# Changing a nanobody against a DUF4287 domain-containing protein

The target is a DUF4287 domain-containing protein from Bacteroidota.

Target sequence: MSFQAYLDNIEKNTGKSPADFVKLAEEKGFAEKGKIKPTVKATEITNWLKETFALGHGHAMAMYAYIKGKRE

Starting nanobody, numbered sequentially along the chain: QVQLVESGGGLVQAGGSLRLSCAASESYDTMSGVGWFRQAPGPEREFVATINTWGAEFYYRNSVKGRFTISRDNAKNTVYLQMNNMKPEDTAVYYCAAKFYLSGEMDHGLAYWGQGTQVTVSS

Computed backbone of the complex, before any changes:
């Protein structure tokens, strides 16, 4: 499954765009001014995604990468 | 061993309200995260709402914001979904899912799921 296909599937199942997840990560305190804070581990973000939105591991990793700045 | 019991489903007219409940059958020391998900006819389950416990963090599917409210009654160790101004599009089987802190081990995502309660919204 491609990176974009993961993002599309997440949006379909959650009703939230990738940009929405970036805003949520900032609100949660994981990111500031578009950057993940140095003290925040990848697993904190992926566990939050799995626990909150029931994302599978591959989907959570893809959304983590998007929040970190990956676009392709 | 741990079971989640959903209740409160049923038939409602468009514009009406229902309240769903999710209670744990055994240990209630902590439910660190509890959420509602729904499945309409079709293969895919949709996120509806989640509450993280003591942090009072609330998350909603965009299409239900302002109409649905997730809440927790700590005394009863029960989570509710208040569904107001319901629409035919809300028709689905609603599932409760939870994460519990298991003895001695790190938790994974939502590990426990109920069997579902049918919600039908007629126009």
């Amino acid at each position: 499954m491609s990176f974009q296909a993961y993002l599309d599937n997440i949006e379909k199942n959650t009703g939230k765009s990738p940009a929405d997840f970036v805003k949520l990560a900032e609100e949660k305190g994981f990111a500031e001014k578009g950057k993940i804070k140095p003290t925040v581990k990848a697993t904190e973000i992926t566990n939050w995604l799995k626990e909150t939105f029931a994302l599978g591991h591959g989907h959570a990793m893809a959304m983590y990468a998007y929040i970190k700045g990956k676009r392709e | 061993q741990v079971q989640l019991v959903e209740s409160g489903g049923g038939l409602v007219q468009a514009g009406g309200s229902l309240r769903l409940s999710c209670a744990a059958s055994e240990s209630y020391d902590t439910m660190s995260g509890v959420g509602w998900f729904r499945q309409a006819p079709g293969p895919e389950r949709e996120f509806v709402a989640t509450i993280n416990t003591w942090g009072a963090e609330f998350y909603y599917r965009n299409s239900v914001k302002g109409r649905f409210t997730i809440s927790r009654d700590n005394a009863k160790n029960t989570v509710y979904l208040q569904m107001n101004n319901m629409k035919p599009e809300d028709t689905a089987v609603y599932y409760c899912a939870a994460k519990f802190y298991l003895s001695g081990e790190m938790d994974h995502g939502l590990a426990y799921w109920g069997q579902g309660t049918q919600v039908t919204v007629s126009s």

All structures and binding effects described here are computed predictions, not measurements.

## Trial 1: K99T and G109I

In the binder's CDR3, K99 rests against E51 on a target helix, and G109 grazes target K50 and E51. The sequence containing K99T and G109I is predicted to bind far more loosely, so the starting sequence remains the working design.

The variant cannot be placed reliably on the target. Threonine may be too short to replace lysine, or isoleucine may crowd the helix.

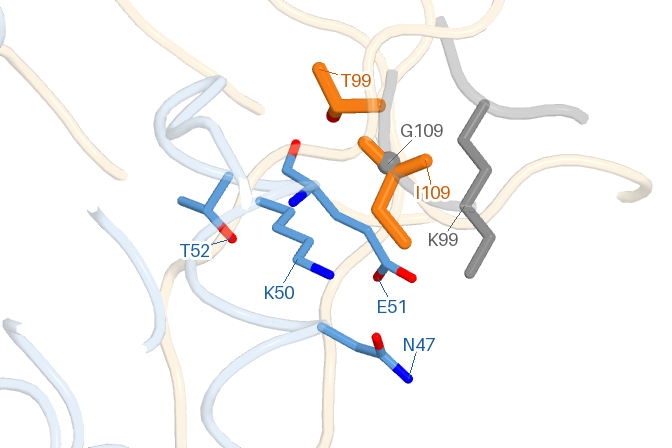
G109I and K99T overlaid on the earlier design's pose, with old side chains gray, new ones orange, and target N47, K50, E51 and T52 blue. The close-ups each come from a single predicted structure, whose polar contacts are dashed; a bond that most other predictions lack is treated as absent in the text.

## Trial 2: S32N and F100R

Neither binder S32 in CDR1 nor F100 in CDR3 touches the target consistently. With S32N and F100R, the predicted hold on the target tightens, and both join the working design.

The new side chains also lack lasting contacts, but binder N52 gains a hydrogen bond to target T52. The benefit may be indirect, through loop shape, and belongs to the pair.

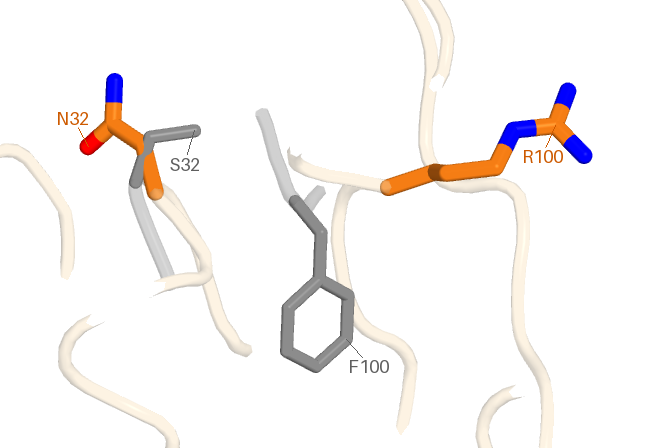
S32N and F100R, with no target residue near enough to draw.

## Trial 3: T50D and G109E

Binder T50 in CDR2 lies against target T52 and hydrogen-bonds to its backbone, while G109 skims target K50 and E51. T50D with G109E gives a large predicted affinity loss, and both are dropped.

No dependable binding geometry emerges. Two added negative charges near target E51 could repel it, and aspartate lacks threonine's hydrogen-bond donor.

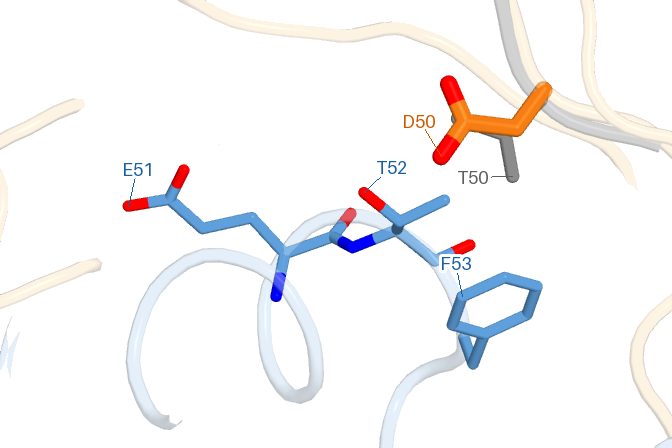
T50D overlaid on the earlier pose, with target E51, T52 and F53.

## Trial 4: K99R and H108I

Binder K99 now forms a salt bridge with target E51 as well as lying against it. H108 in CDR3 touches and hydrogen-bonds to target N47. With K99R and H108I, computed affinity falls far below that of the working design.

The binder shifts, bringing its N32 against target E51. R99 touches E51 and bonds to its backbone without a salt bridge, and I108 loses N47. Keeping a positive charge evidently does not guarantee lysine's geometry, though either change could cause the loss.

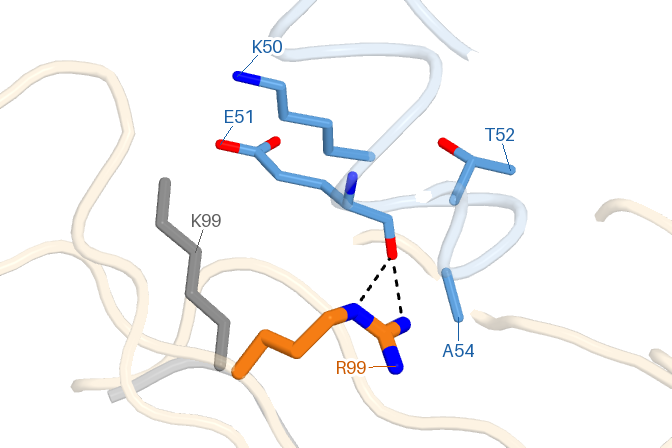
K99R with target K50, E51, T52 and A54.

## Trial 5: T53P and E57D

In CDR2, binder T53 brushes the helical target residue K28, while E57 lies against that lysine in a salt bridge. My read of the prediction for T53P and E57D: probably a large loss in affinity.

D57 keeps the salt bridge but loses the packing, and P53 makes no lasting contact. The shorter acid may fit less well, or proline may distort the loop.

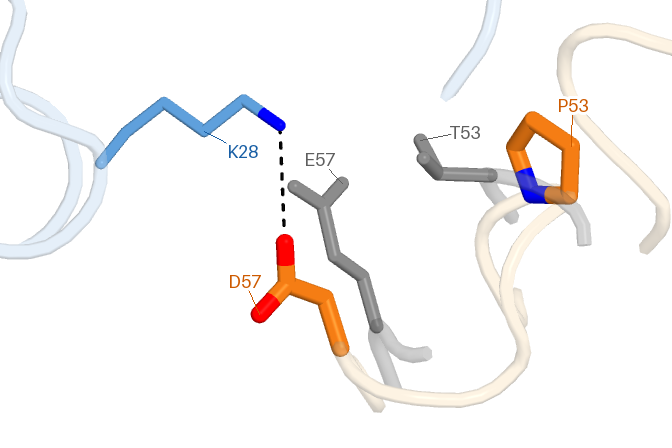
E57D and T53P with target K28.

## Trial 6: T53E and H108K

Binder T53 lightly touches target K28, and H108 sits hydrogen-bonded against target N47. The predicted effect of T53E and H108K on binding, judged against the working design, is a large reduction.

The variant's placement is too uncertain to read contacts from. Flexible lysine may substitute poorly for the histidine ring, but the cause remains open.

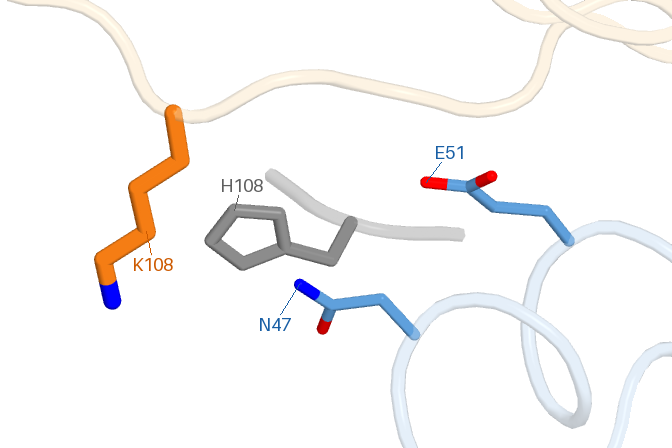
H108K overlaid on the earlier pose, with target N47 and E51.

## Trial 7: T50H and Y59N

Binder T50 bonds to the backbone of target T52. Y59, also in CDR2, nestles among target L24, W48, T52 and F53 and hydrogen-bonds to W48. The sequence containing T50H and Y59N is expected to bind much more loosely.

No reliable complex results. Small, polar asparagine probably cannot cover this largely hydrophobic patch, and histidine may be too bulky for threonine's place.

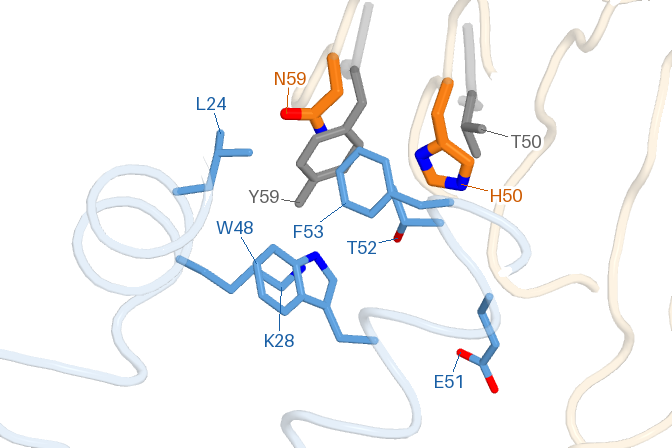
Y59N and T50H with target L24, K28, W48, E51, T52 and F53.

## Trial 8: G33V and D107G

Binder G33 in CDR1 and D107 in CDR3 have no consistent target partners. With G33V and D107G, the modelled hold tightens, and both enter the working design.

V33 now rests against target E51, and G107 grazes target N47 and K50. Binder H108 and L110 lose their packing against target N47 and A54, respectively. Valine's added contact may help, as may removing an acid from the vicinity of E51, but this trial cannot separate the two.

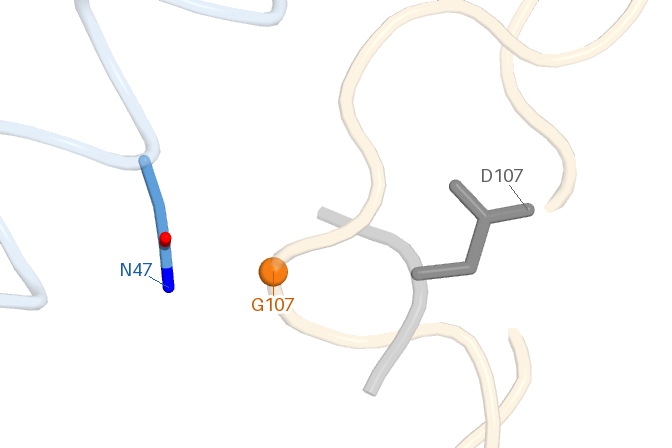
D107G with target N47, the old binder overlaid on the new pose.

## Trial 9: N52E and K99S

Binder N52 in CDR2 hydrogen-bonds to target T52, and K99 lies along target E51, pairing with its charge. N52E with K99S gives a large predicted affinity loss.

The variant has no trustworthy placement. Adding an acid while removing a base plausibly makes this face less welcoming to E51.

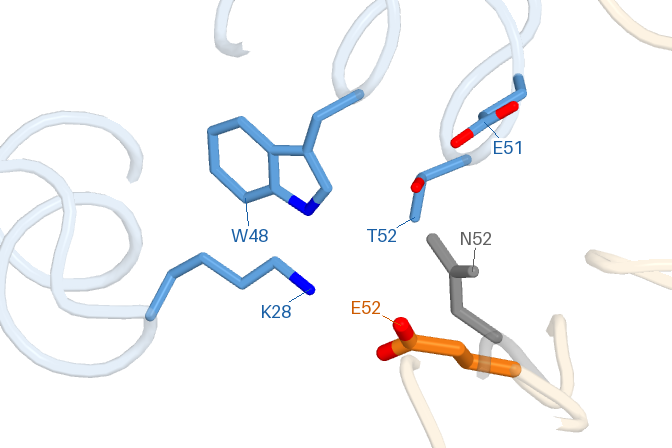
N52E overlaid on the earlier pose, with target K28, W48, E51 and T52.

## Trial 10: K99S and G109V

Binder K99 supplies the salt bridge to target E51, and G109 just reaches target K50 and E51. With K99S and G109V, computed affinity drops sharply relative to the working design.

Again the binding geometry is unresolved. As in trial 1, shortening lysine may forfeit its contact, while a branched side chain may not fit where glycine does.

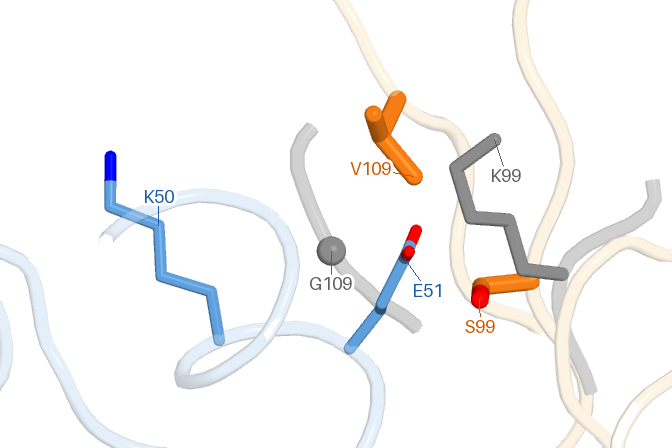
G109V and K99S overlaid on the earlier pose, with target K50 and E51.

## Trial 11: T30S and K99S

Binder T30 in CDR1 makes no lasting target contact, whereas K99 engages target E51. My read of the prediction for T30S and K99S: probably a large loss in affinity.

S99 hydrogen-bonds to E51, but the packing and salt bridge are gone. The binder shifts, and its W113 leaves target A54. Since T30S is a mild change away from the contacts, losing lysine's reach and charge is the likelier cause, though it is not isolated.

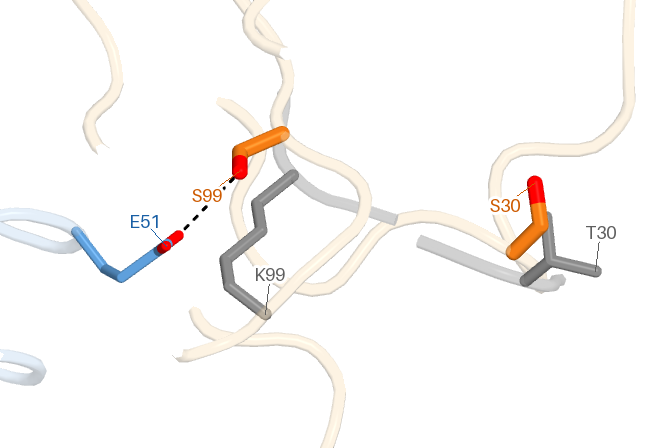
K99S and T30S with target E51.

## Trial 12: N52E and G109V

Binder N52 bonds to target T52, while G109 sits at the edge of target K50 and E51. The modelled effect of N52E and G109V on binding is a large reduction from the working design.

The variant cannot be positioned with confidence. Crowding by valine and an awkwardly placed acid are both possible explanations.

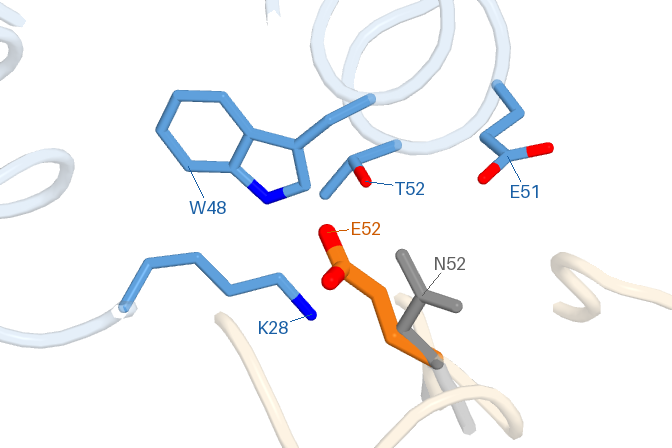
N52E overlaid on the earlier pose, beside target K28, W48, E51 and T52.

## Trial 13: N52E and E105R

Binder N52 has its hydrogen bond to target T52, and E105 in CDR3 has no regular target partner. The sequence containing N52E and E105R is predicted to bind far more loosely.

E52 trades that bond for a salt bridge with target K28. Binder E57 loses its packing against K28, and W113 leaves target A54. The two glutamates may compete for one lysine, although an indirect effect of R105 is also possible.

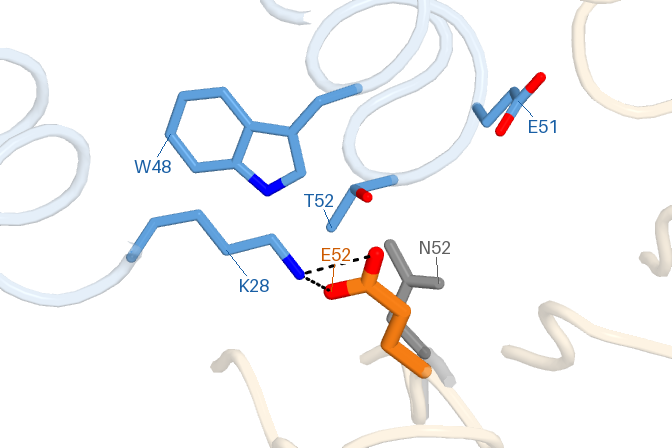
N52E with target K28, W48, E51 and T52.

## Trial 14: Y59F and G107R

Binder Y59 covers target L24, W48, T52 and F53, with a hydrogen bond to W48. G107 skims target N47 and K50. With Y59F and G107R, the predicted hold loosens greatly.

F59 keeps the ring contacts but lacks the hydrogen bond. R107 finds no steady partner, while binder H108 settles against target N47 again. The tyrosine hydroxyl may matter, or CDR3 may need glycine's flexibility.

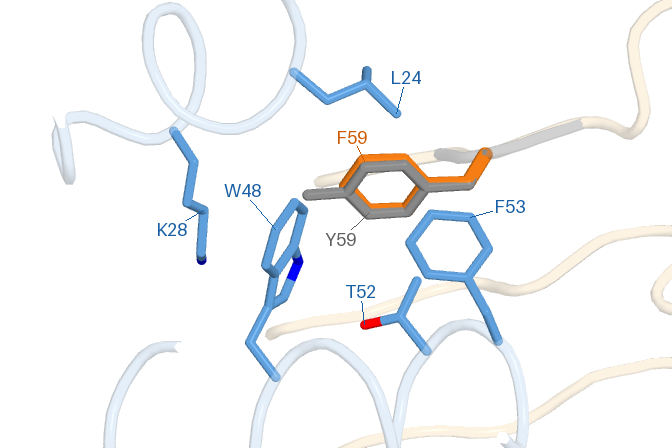
Y59F with target L24, K28, W48, T52 and F53.

## Trial 15: N52E and E57I

Binder N52 bonds to target T52, and E57 lies against target K28 in a salt bridge. N52E with E57I gives roughly equal predicted affinity, so the working design stays.

E52 takes over the K28 salt bridge and hydrogen-bonds to target W48, while I57 only brushes K28. Binder N62 and L110 gain packing against target G15 and A54, respectively, and K99 loses its salt bridge to target E51. Every earlier N52E variant retains E57, which suggests that this site accepts one acid more readily than two.

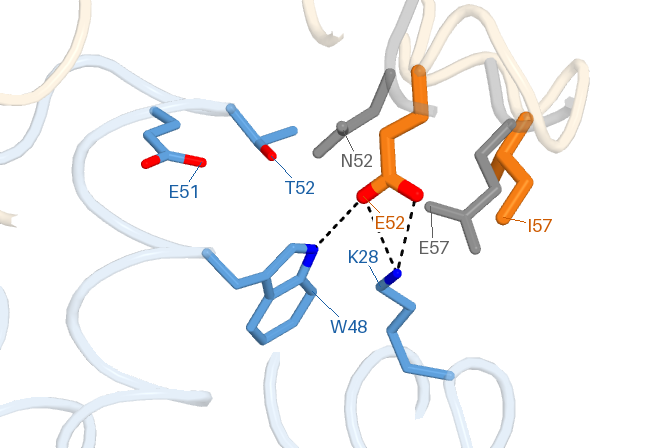
N52E and E57I with target K28, W48, E51 and T52.

## Trial 16: Y59H and G109L

Binder Y59 occupies the patch around target W48, and G109 lightly touches target K50 and E51. With Y59H and G109L, computed affinity falls far below that of the working design.

No reliable arrangement is found. The smaller, more polar histidine may cover the patch poorly, and leucine may crowd the helix.

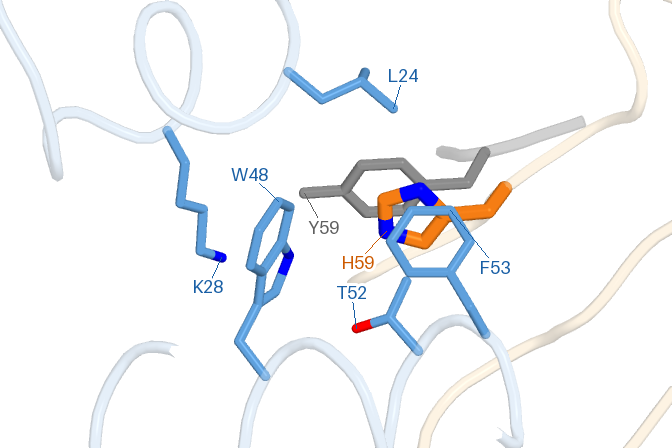
Y59H with target L24, K28, W48, T52 and F53.

## What this target wants from a binder

The best design overall comes from trial 8 and carries S32N, G33V, F100R and D107G. It is predicted to bind far better than the start, and its modelled interface is confident.

Final sequence: QVQLVESGGGLVQAGGSLRLSCAASESYDTMNVVGWFRQAPGPEREFVATINTWGAEFYYRNSVKGRFTISRDNAKNTVYLQMNNMKPEDTAVYYCAAKRYLSGEMGHGLAYWGQGTQVTVSS

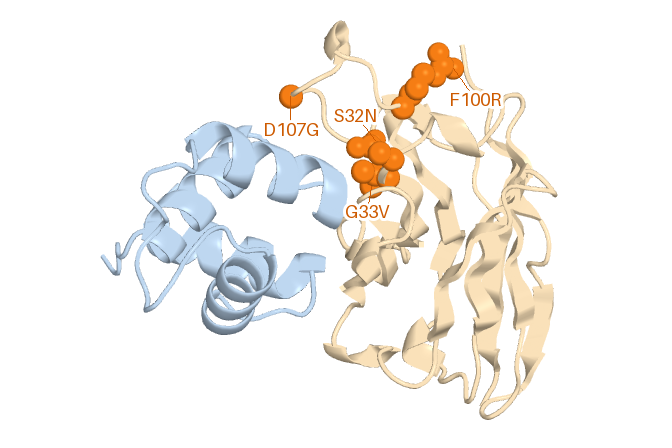
The whole final complex, with the target pale blue, the binder pale orange and side chains that differ from the start as orange spheres.

In CDR2, the predictions favor tyrosine at binder position 59, whose ring covers target L24, W48, T52 and F53 while its hydroxyl bonds to W48. Small polar side chains, T50 and N52, hold target T52. Target K28 appears to want a single acidic partner: E57 serves, and E52 does about as well when paired with I57.

Around target E51, they favor lysine at binder position 99, with nonpolar V33 and L110 alongside. Lysine's reach may count as well as its charge, since trial 15 loses the salt bridge at no net predicted cost. They also favor glycine at 107 and 109, and the N32 and R100 pair despite its lack of direct contacts.

The framework supplies the rest, untested by any change. Binder F37, F47 and W113 together lay aromatic rings against target T14, F53 and A54. Binder E44, F47, Y60, R61 and N62 hydrogen-bond along target K12 to K16, with N62 also reaching D20.

The predictions argue against shortening K99, enlarging G109, replacing T50 or Y59, and placing acids at both 52 and 57. Because every trial pairs two changes, these preferences are inferences rather than isolated effects.